# Mutating a nanobody against a Streptomyces 4'-phosphopantetheinyl transferase

The target is a 4'-phosphopantetheinyl transferase from Streptomyces: MSERHTPAPADDGTLAPSTPTVALAAPGVHIAIARIDDILATATALHRLQPSDRHTAAAMPTWRAREHLAGRALLRTLLANTFGQSHAHRPVVPEPAGRPRLGGQPRLGISISHSGGYAAAAVGEGLDVGIDIQIPRPPSPGMIRRCCSPHTAARLTTLHPQHAAHLFARIWSVQEACVKARGTGLSGAPWKITADPDADNGRWDSLRWLRPPWPANTATKAPTIACAIAFGTPIGSTAHPDNPADAQQRTSRTAGPNQRSRMLPIPAP

The starting nanobody, numbered sequentially along the chain: QVQLVESGGGLVQPGRSLRLSCAASGYILSKSVTAWYRQAPGKQRELVASIFSDDFTVYADSVKGRFTISRDNGKNTVYLQMNSLKPEDTAVYYCNVNVNQYWGQGTQVTVSS

The two are predicted to dock like this:
């Protein structure tokens, strides 16, 4: 009788919502995106900050401290909502190359990004993750030559500057997300990662990436911020895509009918 | 303008099957990630299944082996075949494209004896 449904949160032409946008970007991949000012105005998000977060921020200029605290509050909100309060209270500890890790929980990958007054956070269950957001800005010719294939570079130089800025941000955000997922810093050579600016998802190496929409609002004339999330099985894990010892993956990725296309060995005739 | 139209919901007995459809206009599903979500009254929305542009698929543990997501690029339509339905599968099922970017209005699935 009643087939009424509850609509999804409104993104039908409204600029970025005043509350965090939270999504399950893929199984085991959780993301949150919000304005820094909105995060810092949210009492429950601020109450999740830990003393170590505030101590780290105290050594920063005010503008950088705001970004840092907003990113940490957003990450901790995502952890609390997905995995419970005990995970949200764990220290955030950088690896030597700078990739953040959740203390005492090596199975959860985490990543934070901020750009243009926005913050983004990601959590991966048994997965490396990297999230990157980029406000579109006109790229220099040198940056185009370094970060883009010759075909893409030629395309960018013929576009209106605002469109070129947007497309470049889509390329760079994927490059950065992939490097962040692997935790390689500059040694990961992000400029060498090819990302089709017209595709909404893709692969690089053993990672998958996708471009979650920046609050899906294209009705305004404001530049759309580019967002990319990259994820994959941690390097150095003994898990193969088919290995049942990977507990988060026990039910799934390799056993379903469609999962067989992911098996690497091509069948011999 | 992008529109997602779900269909195929209804009332069925446990153990039966339903096939949900999500037909898109104004957006090319073969280039995106399409997913089915469901929400039962008083519960959080959960991801049921996703299909990527290269036909890679992922399923929630609760539906694995019973549900199959697929895409027909010629019809620009994504399907959810739901076999061996259980009362706990009762929910409003939503089609989603590109991680919260576009949502259908939902279709009710009720599994009841």
């Amino acid at each position: 009788m009643s087939e009424r449904h509850t609509p999804a949160p409104a993104d039908d032409g409204t600029l970025a919502p005043s509350t965090p946008t939270v999504a399950l970007a893929a199984p085991g991949v959780h993301i949150a995106i919000a304005r820094i000012d909105d995060i810092l105005a949210t009492a429950t998000a601020l109450h999740r900050l830990q003393p170590s977060d505030r101590h780290t921020a105290a050594a920063m200029p005010t503008w950088r401290a705001r970004e840092h605290l907003a990113g940490r509050a957003l990450l901790r909100t995502l952890l609390a909502n997905t995995f419970g309060q005990s995970h949200a209270h764990r220290p955030v500890v950088p690896e030597p190359a700078g990739r953040p890790r959740l203390g005492g929980q090596p199975r959860l990958g985490i990543s934070i990004s901020h750009s243009g007054g926005y913050a983004a956070a990601a959590v991966g269950e048994g997965l490396d993750v990297g999230i990157d957001i980029q406000i579109p800005r006109p790229p220099s010719p040198g940056m185009i030559r370094r970060c883009c294939s010759p075909h893409t570079a030629a395309r960018l130089t013929t576009l209106h500057p605002q469109h070129a800025a947007h497309l470049f941000a889509r390329i760079w955000s994927v490059q950065e997300a992939c490097v962040k997922a692997r935790g390689t810093g500059l040694s990961g050579a992000p400029w060498k990662i090819t990302a089709d600016p017209d595709a909404d998802n893709g692969r690089w190496d053993s990672l998958r990436w996708l471009r979650p929409p920046w609050p899906a609002n294209t009705a305004t004339k404001a530049p759309t911020i580019a967002c990319a999330i990259a994820f994959g099985t941690p390097i150095g894990s003994t898990a193969h895509p088919d290995n049942p010892a990977d507990a988060q993956q026990r039910t799934s990725r390799t056993a379903g009918p469609n999962q067989r296309s992911r098996m690497l060995p091509i069948p011999a005739p | 303008q992008v529109q997602l139209v779900e269909s195929g919901g209804g009332l069925v007995q446990p153990g039966r099957s339903l096939r949900l459809s999500c037909a898109a206009s104004g957006y090319i599903l073969s280039k995106s990630v399409t997913a089915w979500y469901r929400q039962a009254p008083g519960k959080q929305r959960e991801l049921v299944a996703s299909i990527f542009s290269d036909d890679f698929t992922v399923y929630a543990d609760s539906v694995k082996g019973r549900f199959t997501i697929s895409r027909d690029n010629g019809k620009n339509t994504v399907y959810l075949q739901m076999n061996s339905l259980k009362p706990e599968d009762t929910a409003v099922y939503y089609c989603n494209v590109n991680v919260n970017q576009y949502w259908g209005q939902g279709t009710q699935v009720t599994v009841s004896s």

All structures and binding changes here are computed predictions, not laboratory measurements.

## CDR2 and CDR3 around the target's D200 and N201

The first trial is T57I, at a CDR2 threonine with no stable target contact. Owing to this mutation, the complex is predicted to weaken, so the starting design remains the reference (the best design so far). The variant has no reliable pose, and the contacts don't explain the loss.

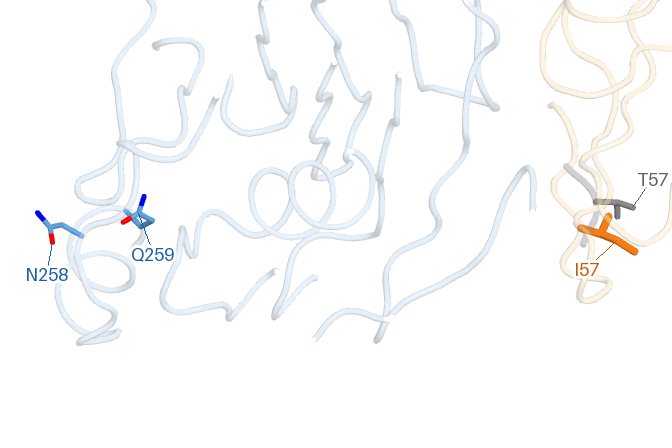
T57I, with the old side chain gray, the new one orange and target residues N258 and Q259 blue. Dashes in these pictures mark polar contacts in a single prediction; the text counts only contacts that most of the models share.

S53Y replaces a CDR2 serine that hydrogen-bonds to the target's N201. This variant's predicted binding underperforms the reference, and no convincing arrangement emerges. A bulky tyrosine probably cannot put its hydroxyl where serine's sits.

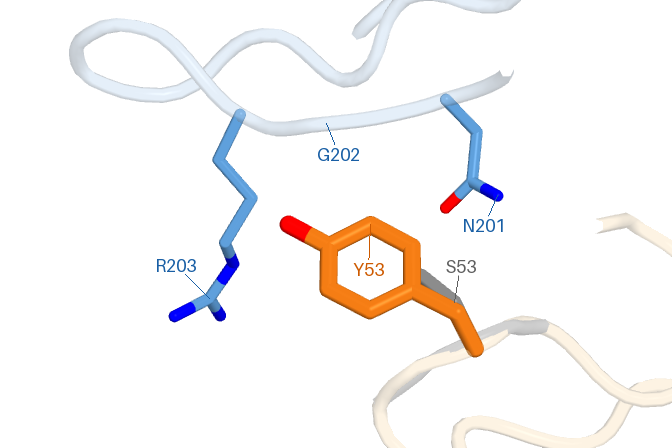
S53Y laid onto the earlier pose, with target residues N201, G202 and R203.

N98D changes a CDR3 asparagine that grazes the target's loop residues D200, R211 and P213. Set against the reference, the variant is a weaker predicted binder. Its placement is uncertain, but a carboxylate beside the target's D200 could cause repulsion.

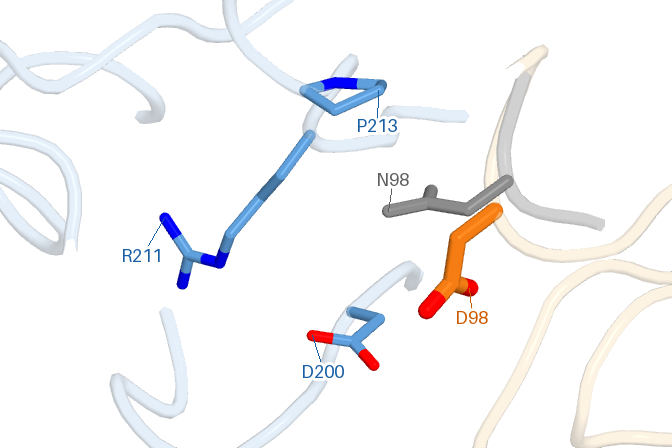
N98D with target residues D200, R211 and P213.

## The edges of CDR1 and CDR2

Y27F removes the hydroxyl from a CDR1 tyrosine that hydrogen-bonds to the target's D200. With this mutation the modelled complex strengthens, and the variant becomes the reference. F27 has no lasting target contact, but the pose shifts and the binder's S32 now bonds to D200. Releasing the tyrosine may let the nanobody settle more comfortably.

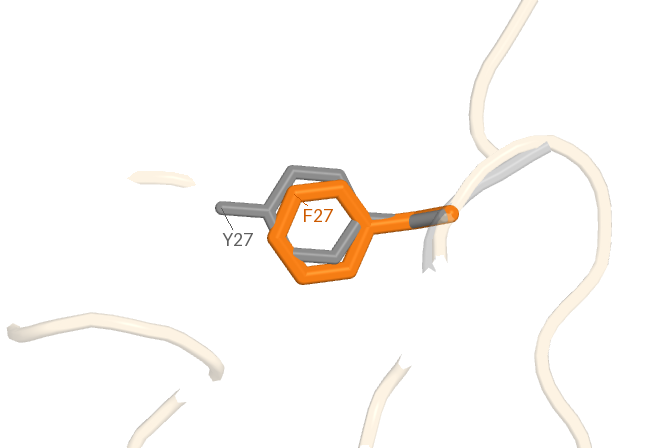
Y27F, with the old binder laid onto the new pose and no target residue near enough to draw.

D55G removes a CDR2 side chain that has no regular partner on the target. The variant's computed binding outperforms the reference, so D55G is carried forward with Y27F. G55 makes no stable contact either, and the shifted pose loses hydrogen bonds from the binder's S32 and N98 to the target's D200. Contacts don't account for the gain, though glycine might relieve backbone strain in the loop.

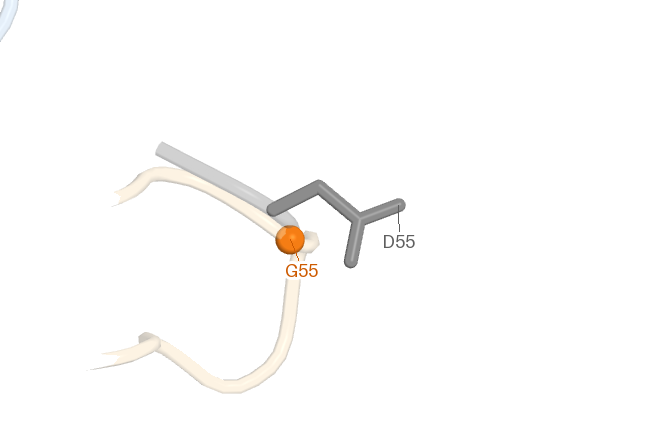
D55G, with no target residue close enough to show.

## CDR2 against the target's strands, and position 98

F52V shrinks a CDR2 phenylalanine that rests against the target's strand residues N201, R208, L210 and F231. Compared with the reference, this variant is predicted to be a far weaker binder. It has no dependable pose, probably because valine cannot span the surface that the ring covers.

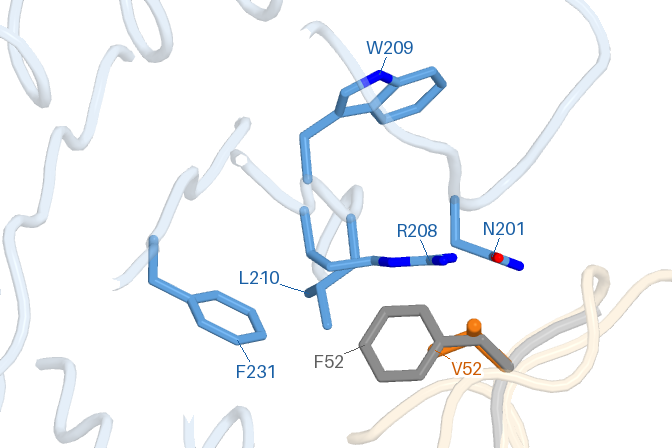
F52V laid onto the earlier pose, with target residues N201, R208, W209, L210 and F231.

The next trial pairs Y59I with N98K. Y59, in CDR2, only brushes the target's P27, while N98 lightly contacts the target's D200, R211 and P213. Owing to the pair, the predicted complex weakens sharply, leaving no clear binding geometry. Lysine may be too long for this spot, or the tyrosine may support CDR2, but the two effects cannot be separated.

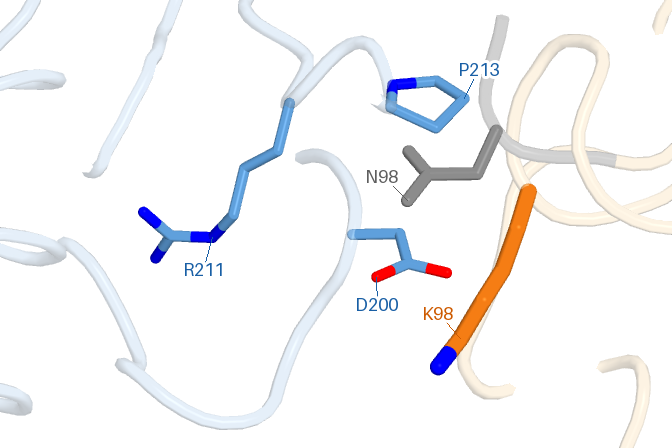
N98K with target residues D200, R211 and P213.

F52A trims the ring lying on the target's N201, R208, L210 and F231 to a methyl group. The variant's predicted binding falls short of the reference. The nanobody adopts a different pose, with A52 against the target's H163. That alternative may explain why alanine costs less than valine, although both results suggest that the original site depends on the ring.

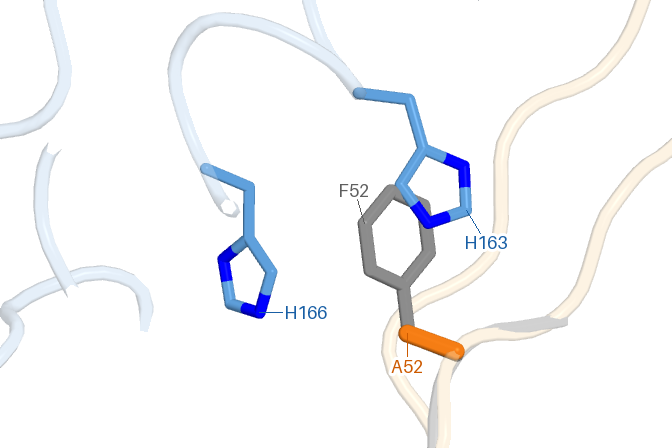
F52A, with the old binder laid onto the new pose, and target residues H163 and H166.

S53R and N98R come together. S53 hydrogen-bonds twice to the target's N201, once through backbone, and N98 skims the target's D200, R211 and P213. Next to the reference, the variant is a much weaker binder in the prediction, and it cannot be placed reliably. Either arginine could crowd a spot that suits a short polar residue.

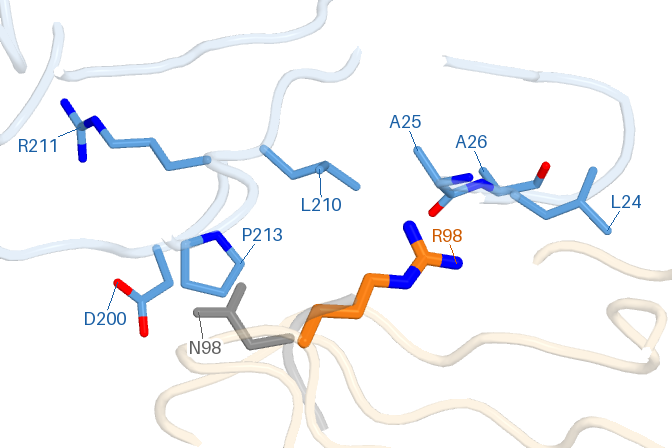
N98R laid onto the earlier pose, with target residues including A25, D200, L210, R211 and P213.

## CDR3 and the residues facing the target's N201

V99F enlarges a CDR3 valine nestled against the target's A25 and P212. As a result, the computed complex weakens greatly. No trustworthy pose is found, which suggests that the space fits valine but not an aromatic ring.

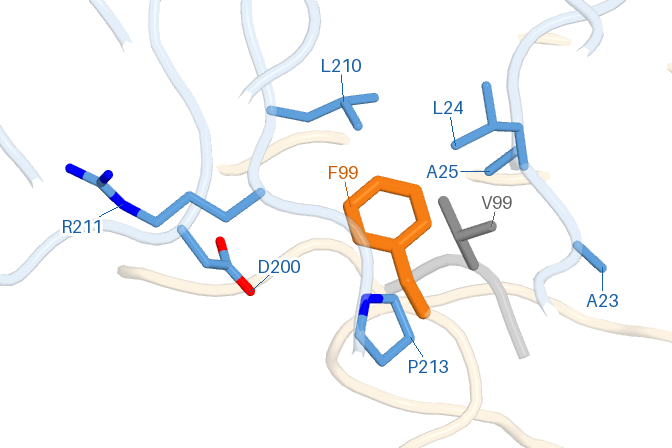
V99F with target residues including A23, L24, A25, R211 and P213.

V33T is tried with N98L. V33, in CDR1, leans on the target's N201 and L210, while N98 just reaches the target's D200, R211 and P213. The variant's expected binding trails the reference by a wide margin, and its orientation is unresolved. Threonine adds polarity beside a target leucine, and N98L removes an amide near charged residues. Either could be responsible.

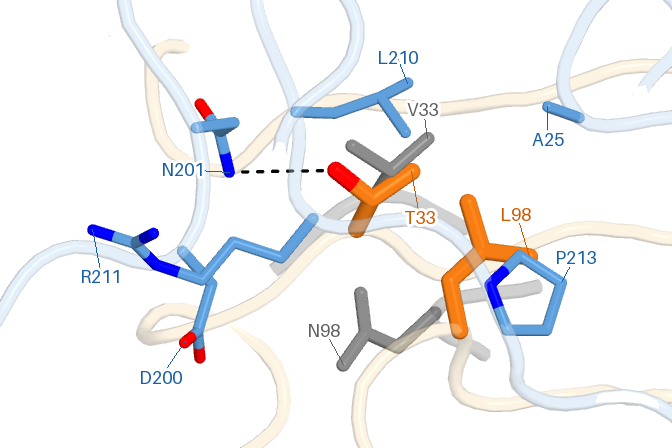
N98L and V33T with target residues A25, D200, N201, L210, R211 and P213.

S53R is then paired with V99L, changing both the serine bonded to the target's N201 and the valine against the target's A25 and P212. Relative to the reference, this is a far weaker predicted binder, with no well-defined pose. Both side chains grow, so crowding is plausible, but neither is tested alone. The reference still carries only Y27F and D55G.

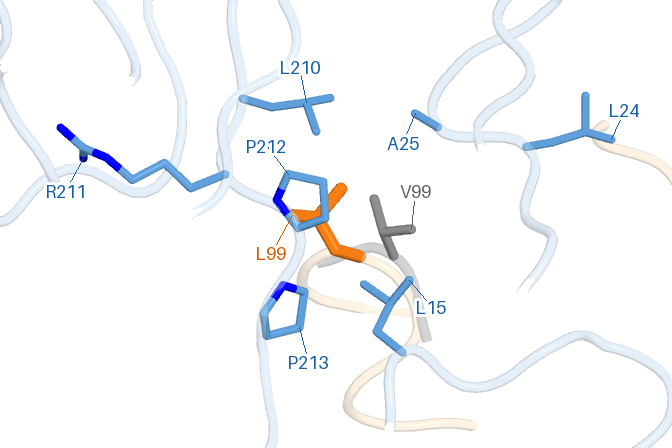
V99L laid onto the earlier pose, with target residues including L24, A25, P212 and P213.

## CDR2 between the target's N201 and P27

S53T and V58L each add one carbon to CDR2. S53 hydrogen-bonds to the target's N201, and V58 sits against the target's P27. Owing to these mutations, the modelled complex strengthens, and the variant becomes the reference. T53 keeps both hydrogen bonds, and L58 reaches the target's F231 as well as P27. The pose shifts, restoring the bond from the binder's S32 to the target's D200. Broader hydrophobic contact is a likely contributor, although this trial alone cannot assign credit.

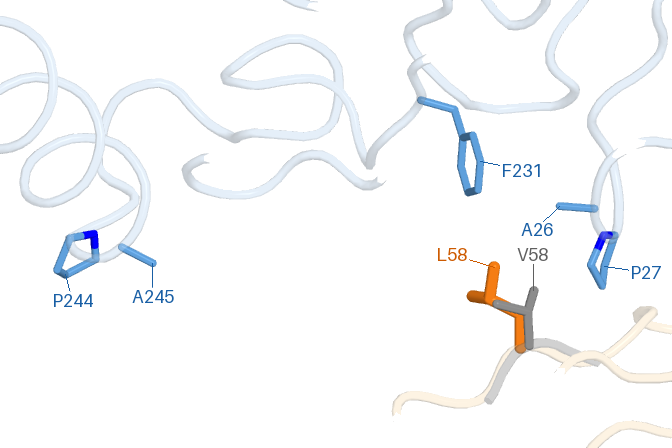
V58L with target residues A26, P27, F231, P244 and A245.

T53S returns the threonine bonded to the target's N201 to serine. The variant's predicted binding surpasses the reference, and the mutation is kept. Both hydrogen bonds persist, so the contacts offer no explanation, though threonine's methyl may be a tight fit. This design differs from the Y27F/D55G reference only by V58L, which points to leucine as the source of the previous gain.

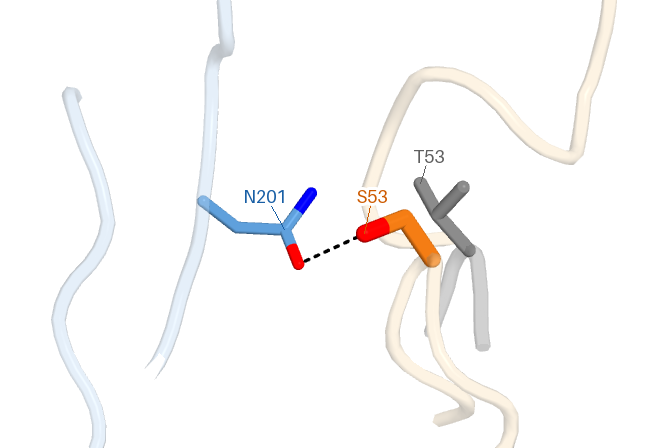
T53S with target residue N201.

## The whole interface

The best design overall carries Y27F, D55G and V58L: QVQLVESGGGLVQPGRSLRLSCAASGFILSKSVTAWYRQAPGKQRELVASIFSDGFTLYADSVKGRFTISRDNGKNTVYLQMNSLKPEDTAVYYCNVNVNQYWGQGTQVTVSS

It is predicted to bind far better than the starting nanobody, and its interface is modelled with confidence.

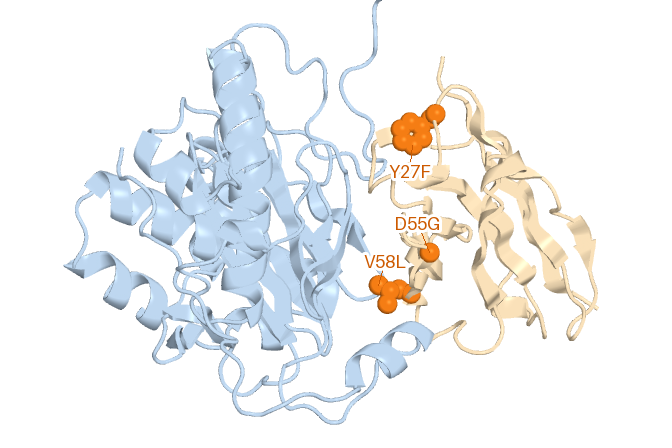
The final complex, with the target pale blue, the binder pale orange and side chains that differ from the start as orange spheres.

The predictions favor a binder anchored by CDR2. They prefer an aromatic F52 across the target's N201, R208, L210 and F231, a small S53 bonded to N201, and a hydrophobic L58 reaching the target's P27 and F231. In CDR3, they favor a compact V99 against the target's A25 and P212, and a neutral, polar N98, which in the final model contacts the target's D200 and hydrogen-bonds to its R211 backbone. Away from direct contact, the binder does better with F27 and G55.

Other contacts look useful but are never tested individually. The binder's D54 forms a salt bridge with the target's R208, and its F56 lies against the same arginine. Its V33 meets the target's N201 and L210. In the framework, Y37 bonds to the target's L24 backbone, and L47 covers the target's L24, A26 and P27.

The predictions argue against shrinking binder position 52, adding bulk at 53 or 99, and placing isoleucine at 57. Every variant that replaces N98 also fares worse, although only aspartate is tried alone.